# Reading an antibody interface on a DUF5615 protein

The surface covered by this antibody Fv runs from the end of a helix, through a loop and a strand, into another short helix. It belongs to a DUF5615 domain-containing protein from unclassified Chloroflexota.

Target: MRLLVDEALASDELMARLRTAGHHVETTEKGVLDAAVWRYAQETELTVLTGNAGDFMAEAQRTPDHHGLLVVYGERDPVKRMRAADIAGAVEHVREVCGEVLRGARLALNEWRHPPDA

Starting design: VH: QVQLVQSGAEVKKPGASVKVSCKASGYTIDNYFLSWVRQAPGQGIEWMGWILDVYGGINYAQKVQGRVTMTTDRSTSTAYMDLRSLRSDDTAVYYCARGGNNPKHPLEPDIGMGVWGQGTTVTVSS VL: DVVMTQSPLSLPVTLGQPASISCRSSQSLLESNGNIYLNWFQQRPGQSPRRLIYKVSNRDSGVPDRFSGSGSGTDFTLKISRVEAEDVGFYYCMQIYGMRATFGGGTKVEIK

Predicted starting complex, target first:
């Protein structure tokens, strides 16, 4: 997939795992406004991967034909928290089920850790 | 056997809202893509969007973005489509449709609408 | 969104004769995984639509073998080898690209 990983989520481990899986992966510098990040993603056809859904939900509503929004939500239980390996695995699961292009779709990656029941 | 049973016909005035229900039996509603479409009298079929509840997935068609909300209730195995700020050109038969099973590719995305509800007529008139 | 142009709009046919319905997309429907998600639906008078064909050429369970689908890129065809009285109704193609769907305008099949 072609991904723009939000700076706050973009660890070295996550970026390496995504690139090893064959994804095109970009990130932004600290302090870039969410509106600018979103605009760049649409101009370059990147799917946004973020840990902060609130900042991008309004942008997605204003852009109904956007290039996809993947959200990692926080978990109260530390055992259930999404680590870099979990996030990369969930992205791979989305790619396998939904394909490379996600026009107008918003997905909660926490739910993609496990394959769906057949 | 898989079935989708929709709520009854509705008559509404412009500016009102309508909430159409779609009750699933024979499967778990939140594990499959569920699409909503509509068909105006004497017209073709228009896609309105899909929901994939267990995976937190949503997608709305551009024409209805901002006026539509799609939800599910797992406890009752029921999906809902809520369309607000109704206009006379929203008069249509509304269908829910589930993605079909593909035995060759059981995990591929299938918003291809293999199973359909019976339809719900919504009339918007002054 | 992808525009689907369907032809003809009306197709009067004689029983036992072949029928052919065309759909053309405004862009290639080829996904990066090599698949094309193009479906065909039948809507008999007074009924909900019924899927006949998925992924261009795969017949759904219970669909008679007189129905076949073909095509690639932007051009797709539904064929009925020998039209029967029960085939009267509307036929729609539907594309799925990037997880968004659009329908063709429909073709009315009637017995002449």
């Amino acid at each position: 997939m072609r991904l723009l990983v939000d700076e706050a989520l973009a660890s070295d481990e996550l970026m390496a795992r995504l690139r090893t899986a064959g994804h095109h992966v970009e990130t932004t510098e600290k302090g870039v406004l969410d509106a600018a990040v979103w605009r760049y993603a649409q101009e370059t056809e990147l799917t946004v991967l973020t840990g902060n859904a609130g900042d991008f939900m309004a942008e997605a509503q204003r852009t109904p034909d956007h290039h996809g929004l993947l959200v990692v939500y926080g978990e109260r239980d530390p055992v259930k928290r999404m680590r870099a390996a979990d996030i990369a695995g969930a992205v791979e699961h989305v790619r396998e089920v939904c394909g490379e292009v996600l026009r107008g779709a918003r997905l909660a990656l926490n739910e993609w850790r496990h394959p769906p029941d057949a | 056997q898989v079935q989708l049973v929709q709520s009854g016909a509705e008559v509404k005035k412009p500016g009102a809202s309508v909430k159409v229900s779609c009750k699933a039996s024979g499967y778990t509603i939140d594990n499959y893509f569920l699409s909503w479409v509509r068909q105006a009298p004497g017209q073709g079929i228009e896609w309105m969007g899909w929901i994939l509840d267990v995976y937190g997935g949503i997608n709305y068609a551009q024409k209805v973005q901002g006026r539509v909300t799609m939800t599910t209730d797992r406890s009752t195995s029921t999906a809902y489509m809520d369309l607000r700020s109704l206009r006379s050109d929203d008069t249509a038969v509304y269908y829910c449709a589930r993605g079909g099973n593909n035995p060759k590719h059981p995990l591929e995305p299938d918003i291809g609408m293999g199973v359909w509800g019976q339809g719900t007529t919504v009339t918007v008139s002054s | 969104d992808v525009v689907m142009t369907q032809s003809p709009l009306s197709l009067p046919v004689t029983l036992g004769q072949p029928a052919s319905i065309s759909c053309r997309s405004s862009q290639s429907l080829l996904e990066s995984n090599g698949n094309i998600y193009l479906n065909w639906f039948q809507q008999r008078p007074g009924q909900s639509p019924r899927r006949l064909i998925y992924k261009v050429s795969n017949r759904d369970s219970g669909v008679p073998d007189r129905f076949s689908g073909s095509g690639s890129g932007t051009d797709f065809t539904l064929k009925i080898s020998r039209v029967e009285a029960e085939d009267v109704g509307f036929y729609y193609c539907m594309q799925i690209y990037g997880m968004r769907a659009t329908f063709g305008g429909g073709t009315k099949v009637e017995i002449k």

Numbering is sequential along each chain. Antibody residues are marked heavy or light, and the rest are the target's. Initially, heavy CDR-H2 lies along the A105–A108 strand and against W112, CDR-H3 meets V97 and C98, and light CDR-L3 holds R103. All structures and effects on binding here come from computation, with no experiment behind them. Each candidate is compared with the parent sequence, the best design up to that point.

## Candidate 1

Heavy Y55->R with heavy P109->L is computed to be strongly favorable, and becomes the parent sequence. Arginine keeps tyrosine's packing on E111 and W112 and adds hydrogen bonds to the E111 and H114 backbone, while the backbone bond to A108 passes to heavy G56. Heavy L109, which has the amide hydrogen proline lacks, gains a backbone bond with V97. Either edit could explain the gain.

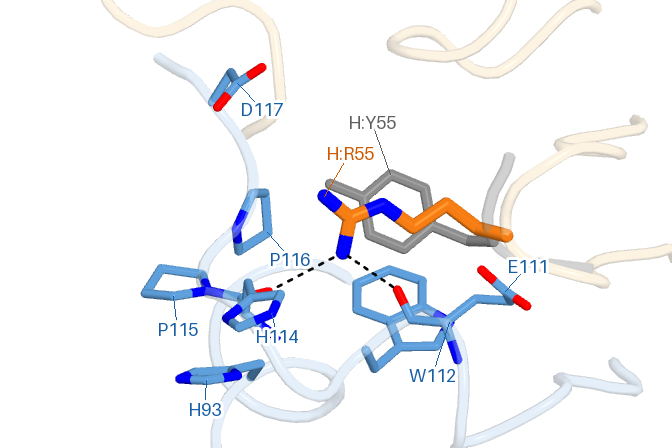
Heavy Y55->R near E111, W112 and H114, with the old side chain gray, the new one orange and target residues blue. Dashes in these pictures mark polar contacts in a single prediction; some don't hold up in repeat predictions, and the text doesn't count them.

## Candidate 2

Heavy N59->D plus heavy E108->D is computed to be highly unfavorable, and no reliable binding mode emerges. Heavy N59 hydrogen-bonds to the R103 backbone and rests on G104 and A105, whereas heavy E108 only grazes V97. Aspartate cannot donate a side-chain hydrogen bond as asparagine can, which may be the problem.

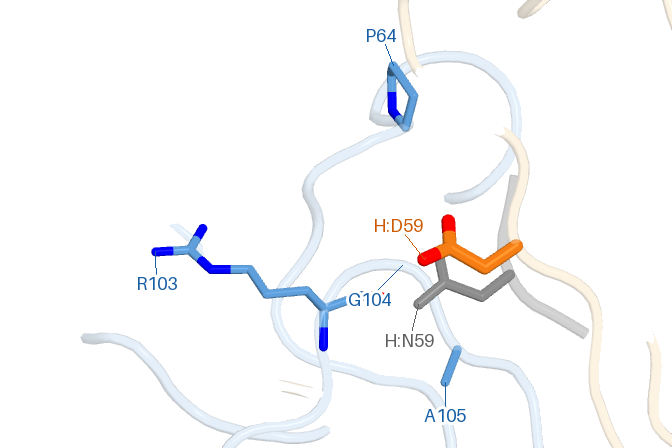
Heavy N59->D beside R103, G104 and A105.

## Candidate 3

The pair heavy R55->Y and heavy G56->E is computed to be very unfavorable. The model cannot place this candidate with confidence. Tyrosine was tolerated in the starting design, so suspicion falls on replacing the glycine, whose backbone bonds to A108 and may leave little room for a side chain.

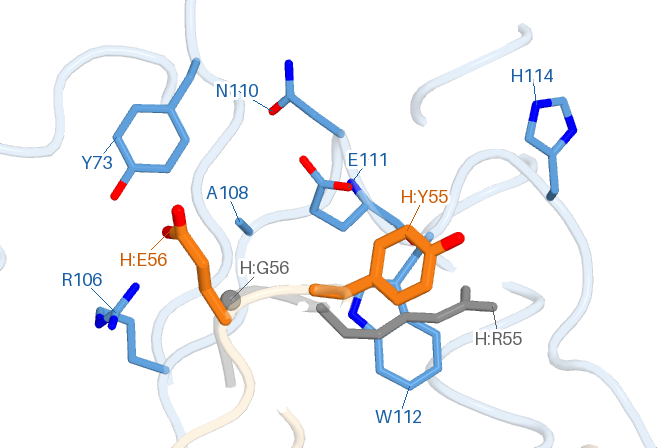
Heavy R55->Y and G56->E overlaid on the parent sequence's pose, near A108, E111 and W112.

## Candidate 4

Together, heavy G56->R, heavy N59->S, light Y97->A and light R100->L are computed to be strongly unfavorable, leaving the docking uncertain. In the parent sequence, the heavy positions bond to A108 and R103, light R100 lies against R103, and light Y97 brushes V101. No single edit can be blamed.

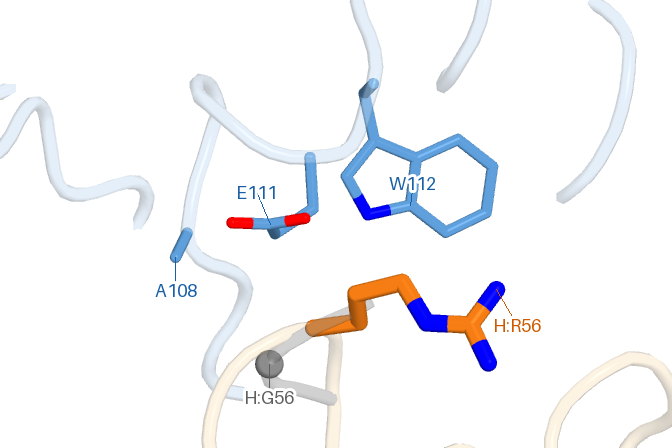
Heavy G56->R near A108, E111 and W112.

## Candidate 5

Heavy F33->V and heavy I58->V are computed to be sharply unfavorable, with no trustworthy pose. Heavy F33 sits against V97, and heavy I58 both packs and pairs its backbone with R106. Valine is still hydrophobic but smaller, so lost packing is a plausible cause.

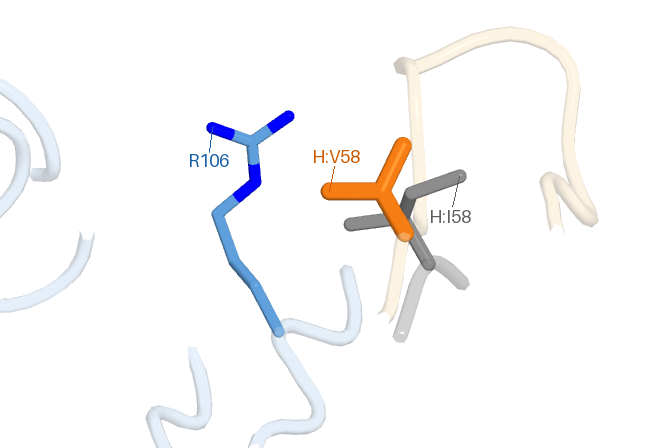
Heavy I58->V next to R106.

## Candidate 6

Combining heavy N31->L with heavy L107->F is computed to be very unfavorable, and the model finds no convincing complex. Heavy N31 only skims D117, and heavy L107 leans on P116. These peripheral contacts do not explain so large a loss.

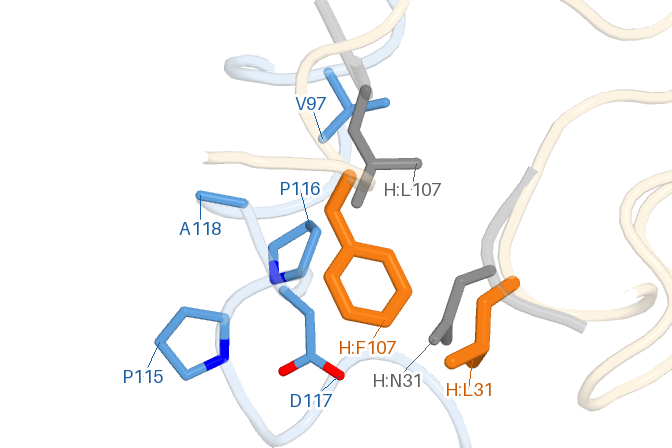
Heavy L107->F and N31->L overlaid on the parent sequence's pose, near P116 and D117.

## Candidate 7

Heavy R55->S with light R100->Y is computed to be highly unfavorable, and the fit becomes uncertain. Serine is probably too short to reproduce arginine's contacts with E111, W112 and H114. The other edit replaces a flexible chain with a rigid ring beside R103, and could also contribute.

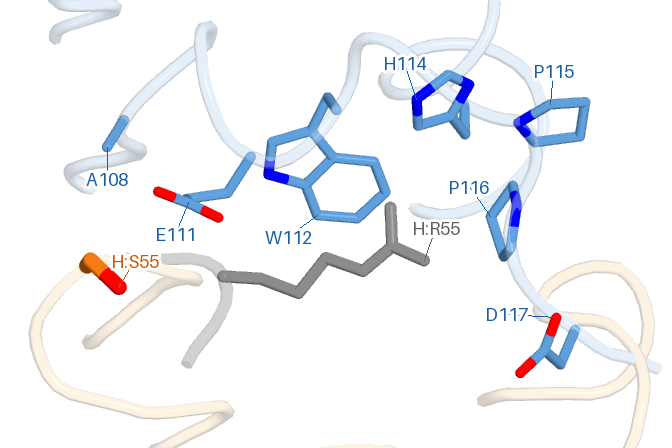
Heavy R55->S overlaid on the parent sequence's pose, near E111, W112 and H114.

## Candidate 8

The edits heavy N59->T, heavy L107->N, heavy E108->V and light M99->I are computed to be unfavorable. Heavy T59 bonds to the R103 and G104 backbone, and light I99 adds L102 to its C98 contact. However, the antibody shifts, separating heavy W50 from A105 and heavy L52 from W112, and breaking heavy R55's bond to E111. These losses seem to outweigh the gains.

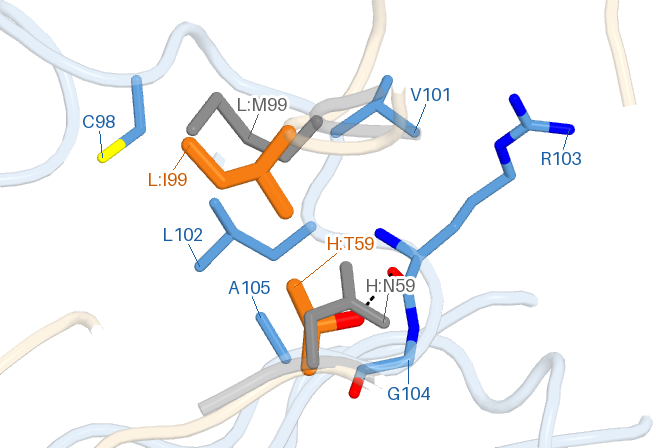
Light M99->I and heavy N59->T near C98, L102, R103 and G104.

## Candidate 9

Light E31->R and light G98->D are computed to be favorable, and both enter the parent sequence. Glutamate made no lasting contact, but arginine packs on C98 and G99 and bonds to the V97 and C98 backbone. Exposed carbonyls at a helix end generally suit a positive hydrogen-bond donor. Light D98 keeps the R103 backbone bond and adds packing on V101 and R103, while light Y97 settles against V101. Some packing elsewhere is lost, including heavy L107's on P116.

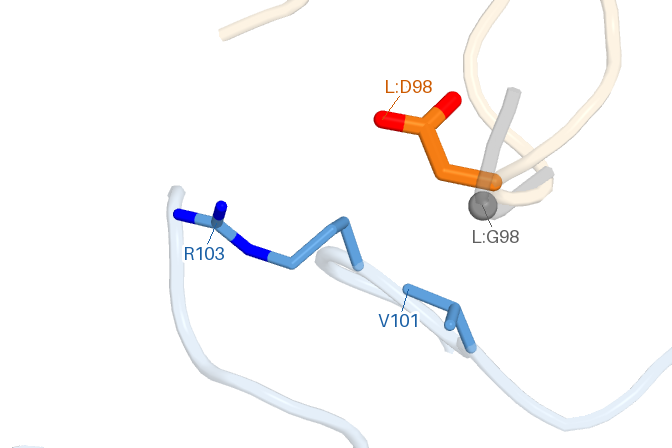
Light G98->D beside V101 and R103.

## Candidate 10

Heavy G57->Y, heavy L107->Y, light D98->Q and light R100->Q are computed to be strongly unfavorable. Heavy Y57 gains packing on C98, A105, L107 and W112, but heavy W50 leaves A105. Light Q98 loses its hold on R103, and light Q100 lacks arginine's bond to the P64 backbone. The added bulk apparently cannot compensate for a looser grip on the loop.

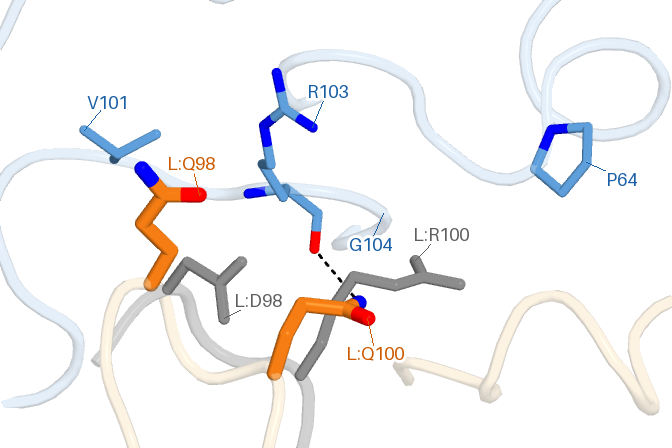
Light D98->Q and R100->Q near P64, V101 and R103.

## Candidate 11

Heavy R55->T plus heavy G56->Y is computed to be very unfavorable, yielding no dependable pose. Threonine lacks arginine's reach toward the E111, H114 and P115 backbone, and tyrosine may crowd the spot where glycine pairs with A108.

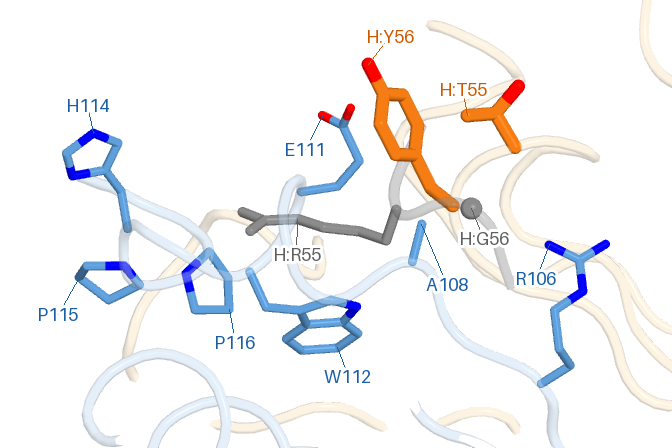
Heavy R55->T and G56->Y overlaid on the parent sequence's pose, near A108, E111 and W112.

## Candidate 12

As a set, heavy L107->R, heavy L109->V, light R31->K and light D98->G are computed to be highly unfavorable. Light K31 and light G98 lose their predecessors' hydrogen bonds, hinting that charge alone is insufficient at light 31. The antibody moves, and heavy R55 trades its backbone bonds to E111 and W112 for salt bridges with E75 and E111, which do not rescue the candidate.

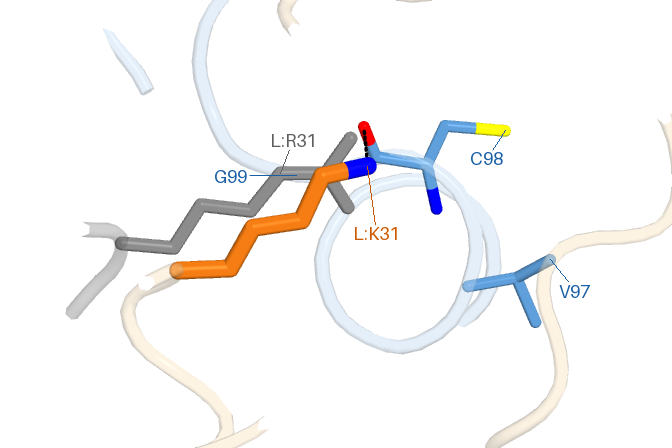
Light R31->K near V97, C98 and G99.

## Candidate 13

Heavy R55->A with heavy L109->V is computed to be sharply unfavorable. Alanine takes over the A108 backbone bond but loses the contacts with E111 and W112, and heavy L52 also leaves W112. Valine still touches V97, so the missing long side chain at heavy 55 is the likelier cause.

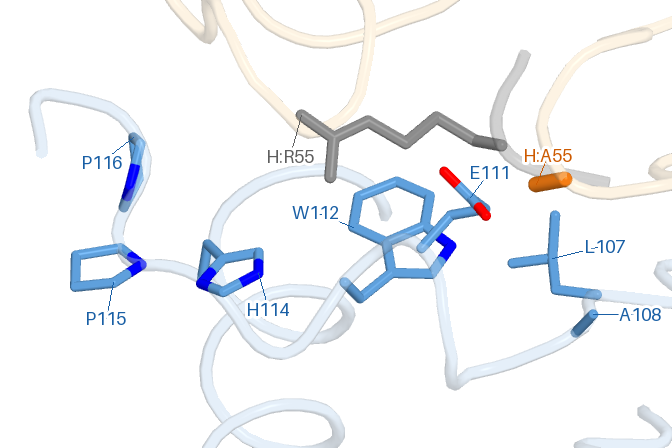
Heavy R55->A near A108, E111 and W112.

## Candidate 14

Heavy N31->E, heavy V54->K, heavy R55->K and light Y37->M are computed to be favorable, and all four join the parent sequence. Heavy K55 preserves the packing and backbone bonds with E111 and W112, gives up those to H114 and P115, and takes the A108 bond from heavy G56. Heavy K54 only grazes E111, and the other two make no persistent contact. The contacts do not clearly explain the gain, though an extra positive charge near E111 may help.

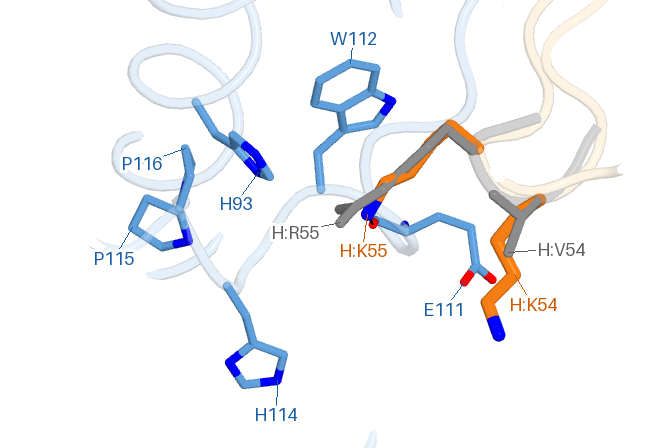
Heavy R55->K and V54->K near E111, W112 and H114.

## Candidate 15

The combination of heavy K55->Y, heavy K104->D, heavy L107->D and light D98->G is computed to be unfavorable. Tyrosine retains the packing and the A108 bond but drops the hydrogen bonds to E111 and W112. Light G98 keeps its R103 backbone bond but loses the packing on V101 and R103. Neither new aspartate engages the target steadily.

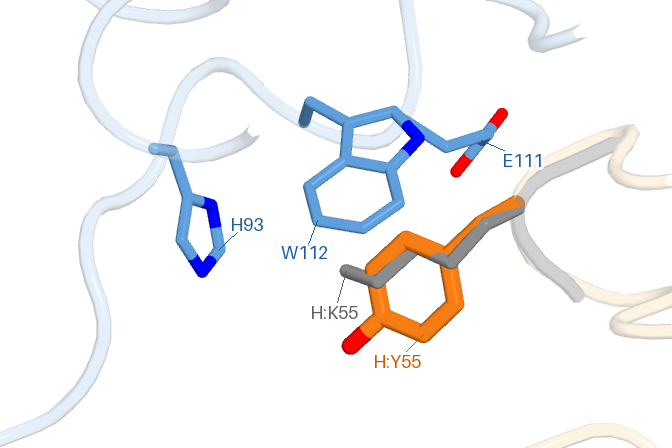
Heavy K55->Y near H93, E111 and W112.

## What the target wants from a binder

Candidate 14 is the best overall, with a confidently modelled interface and predicted binding far better than the starting design's. It carries heavy N31->E, V54->K, Y55->K and P109->L, and light E31->R, Y37->M and G98->D.

Final design: VH: QVQLVQSGAEVKKPGASVKVSCKASGYTIDEYFLSWVRQAPGQGIEWMGWILDKKGGINYAQKVQGRVTMTTDRSTSTAYMDLRSLRSDDTAVYYCARGGNNPKHPLELDIGMGVWGQGTTVTVSS VL: DVVMTQSPLSLPVTLGQPASISCRSSQSLLRSNGNIMLNWFQQRPGQSPRRLIYKVSNRDSGVPDRFSGSGSGTDFTLKISRVEAEDVGFYYCMQIYDMRATFGGGTKVEIK

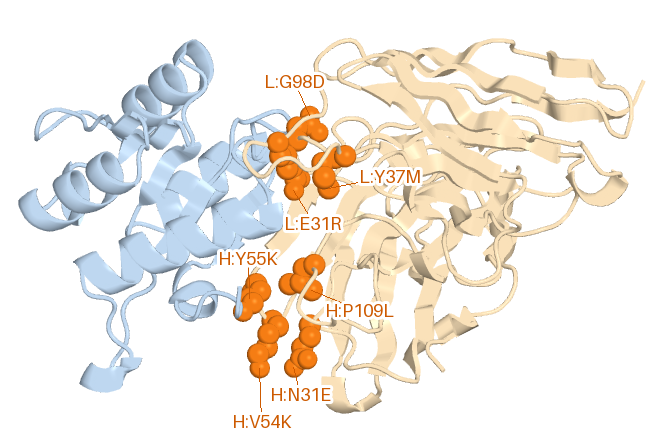
The final complex, with the target pale blue, the antibody pale orange and side chains that differ from the start as orange spheres.

The predictions favor pairing with the target's exposed backbone, supported by close packing. Because every candidate combines edits, individual preferences remain inferences.

Heavy 55 suits a long, positive side chain, lysine or arginine, that lies against E111 and W112 and reaches their backbone. Along the strand, the predictions favor keeping glycine at heavy 56, isoleucine at heavy 58 and the hydrogen-bond donor asparagine at heavy 59. Hydrophobic heavy W50, L52 and L109 cover A105, W112 and V97, respectively.

The light chain holds the end of the first helix and the following loop. Arginine is favored at light 31 for the V97 and C98 backbone, and aspartate at light 98 against V101 and R103. Light M99 covers C98 and L102, and light R100 links the P64 and R103 backbone.

The predictions argue against short side chains at heavy 55, larger residues at heavy 56, and new packing or salt bridges gained at the cost of this backbone network.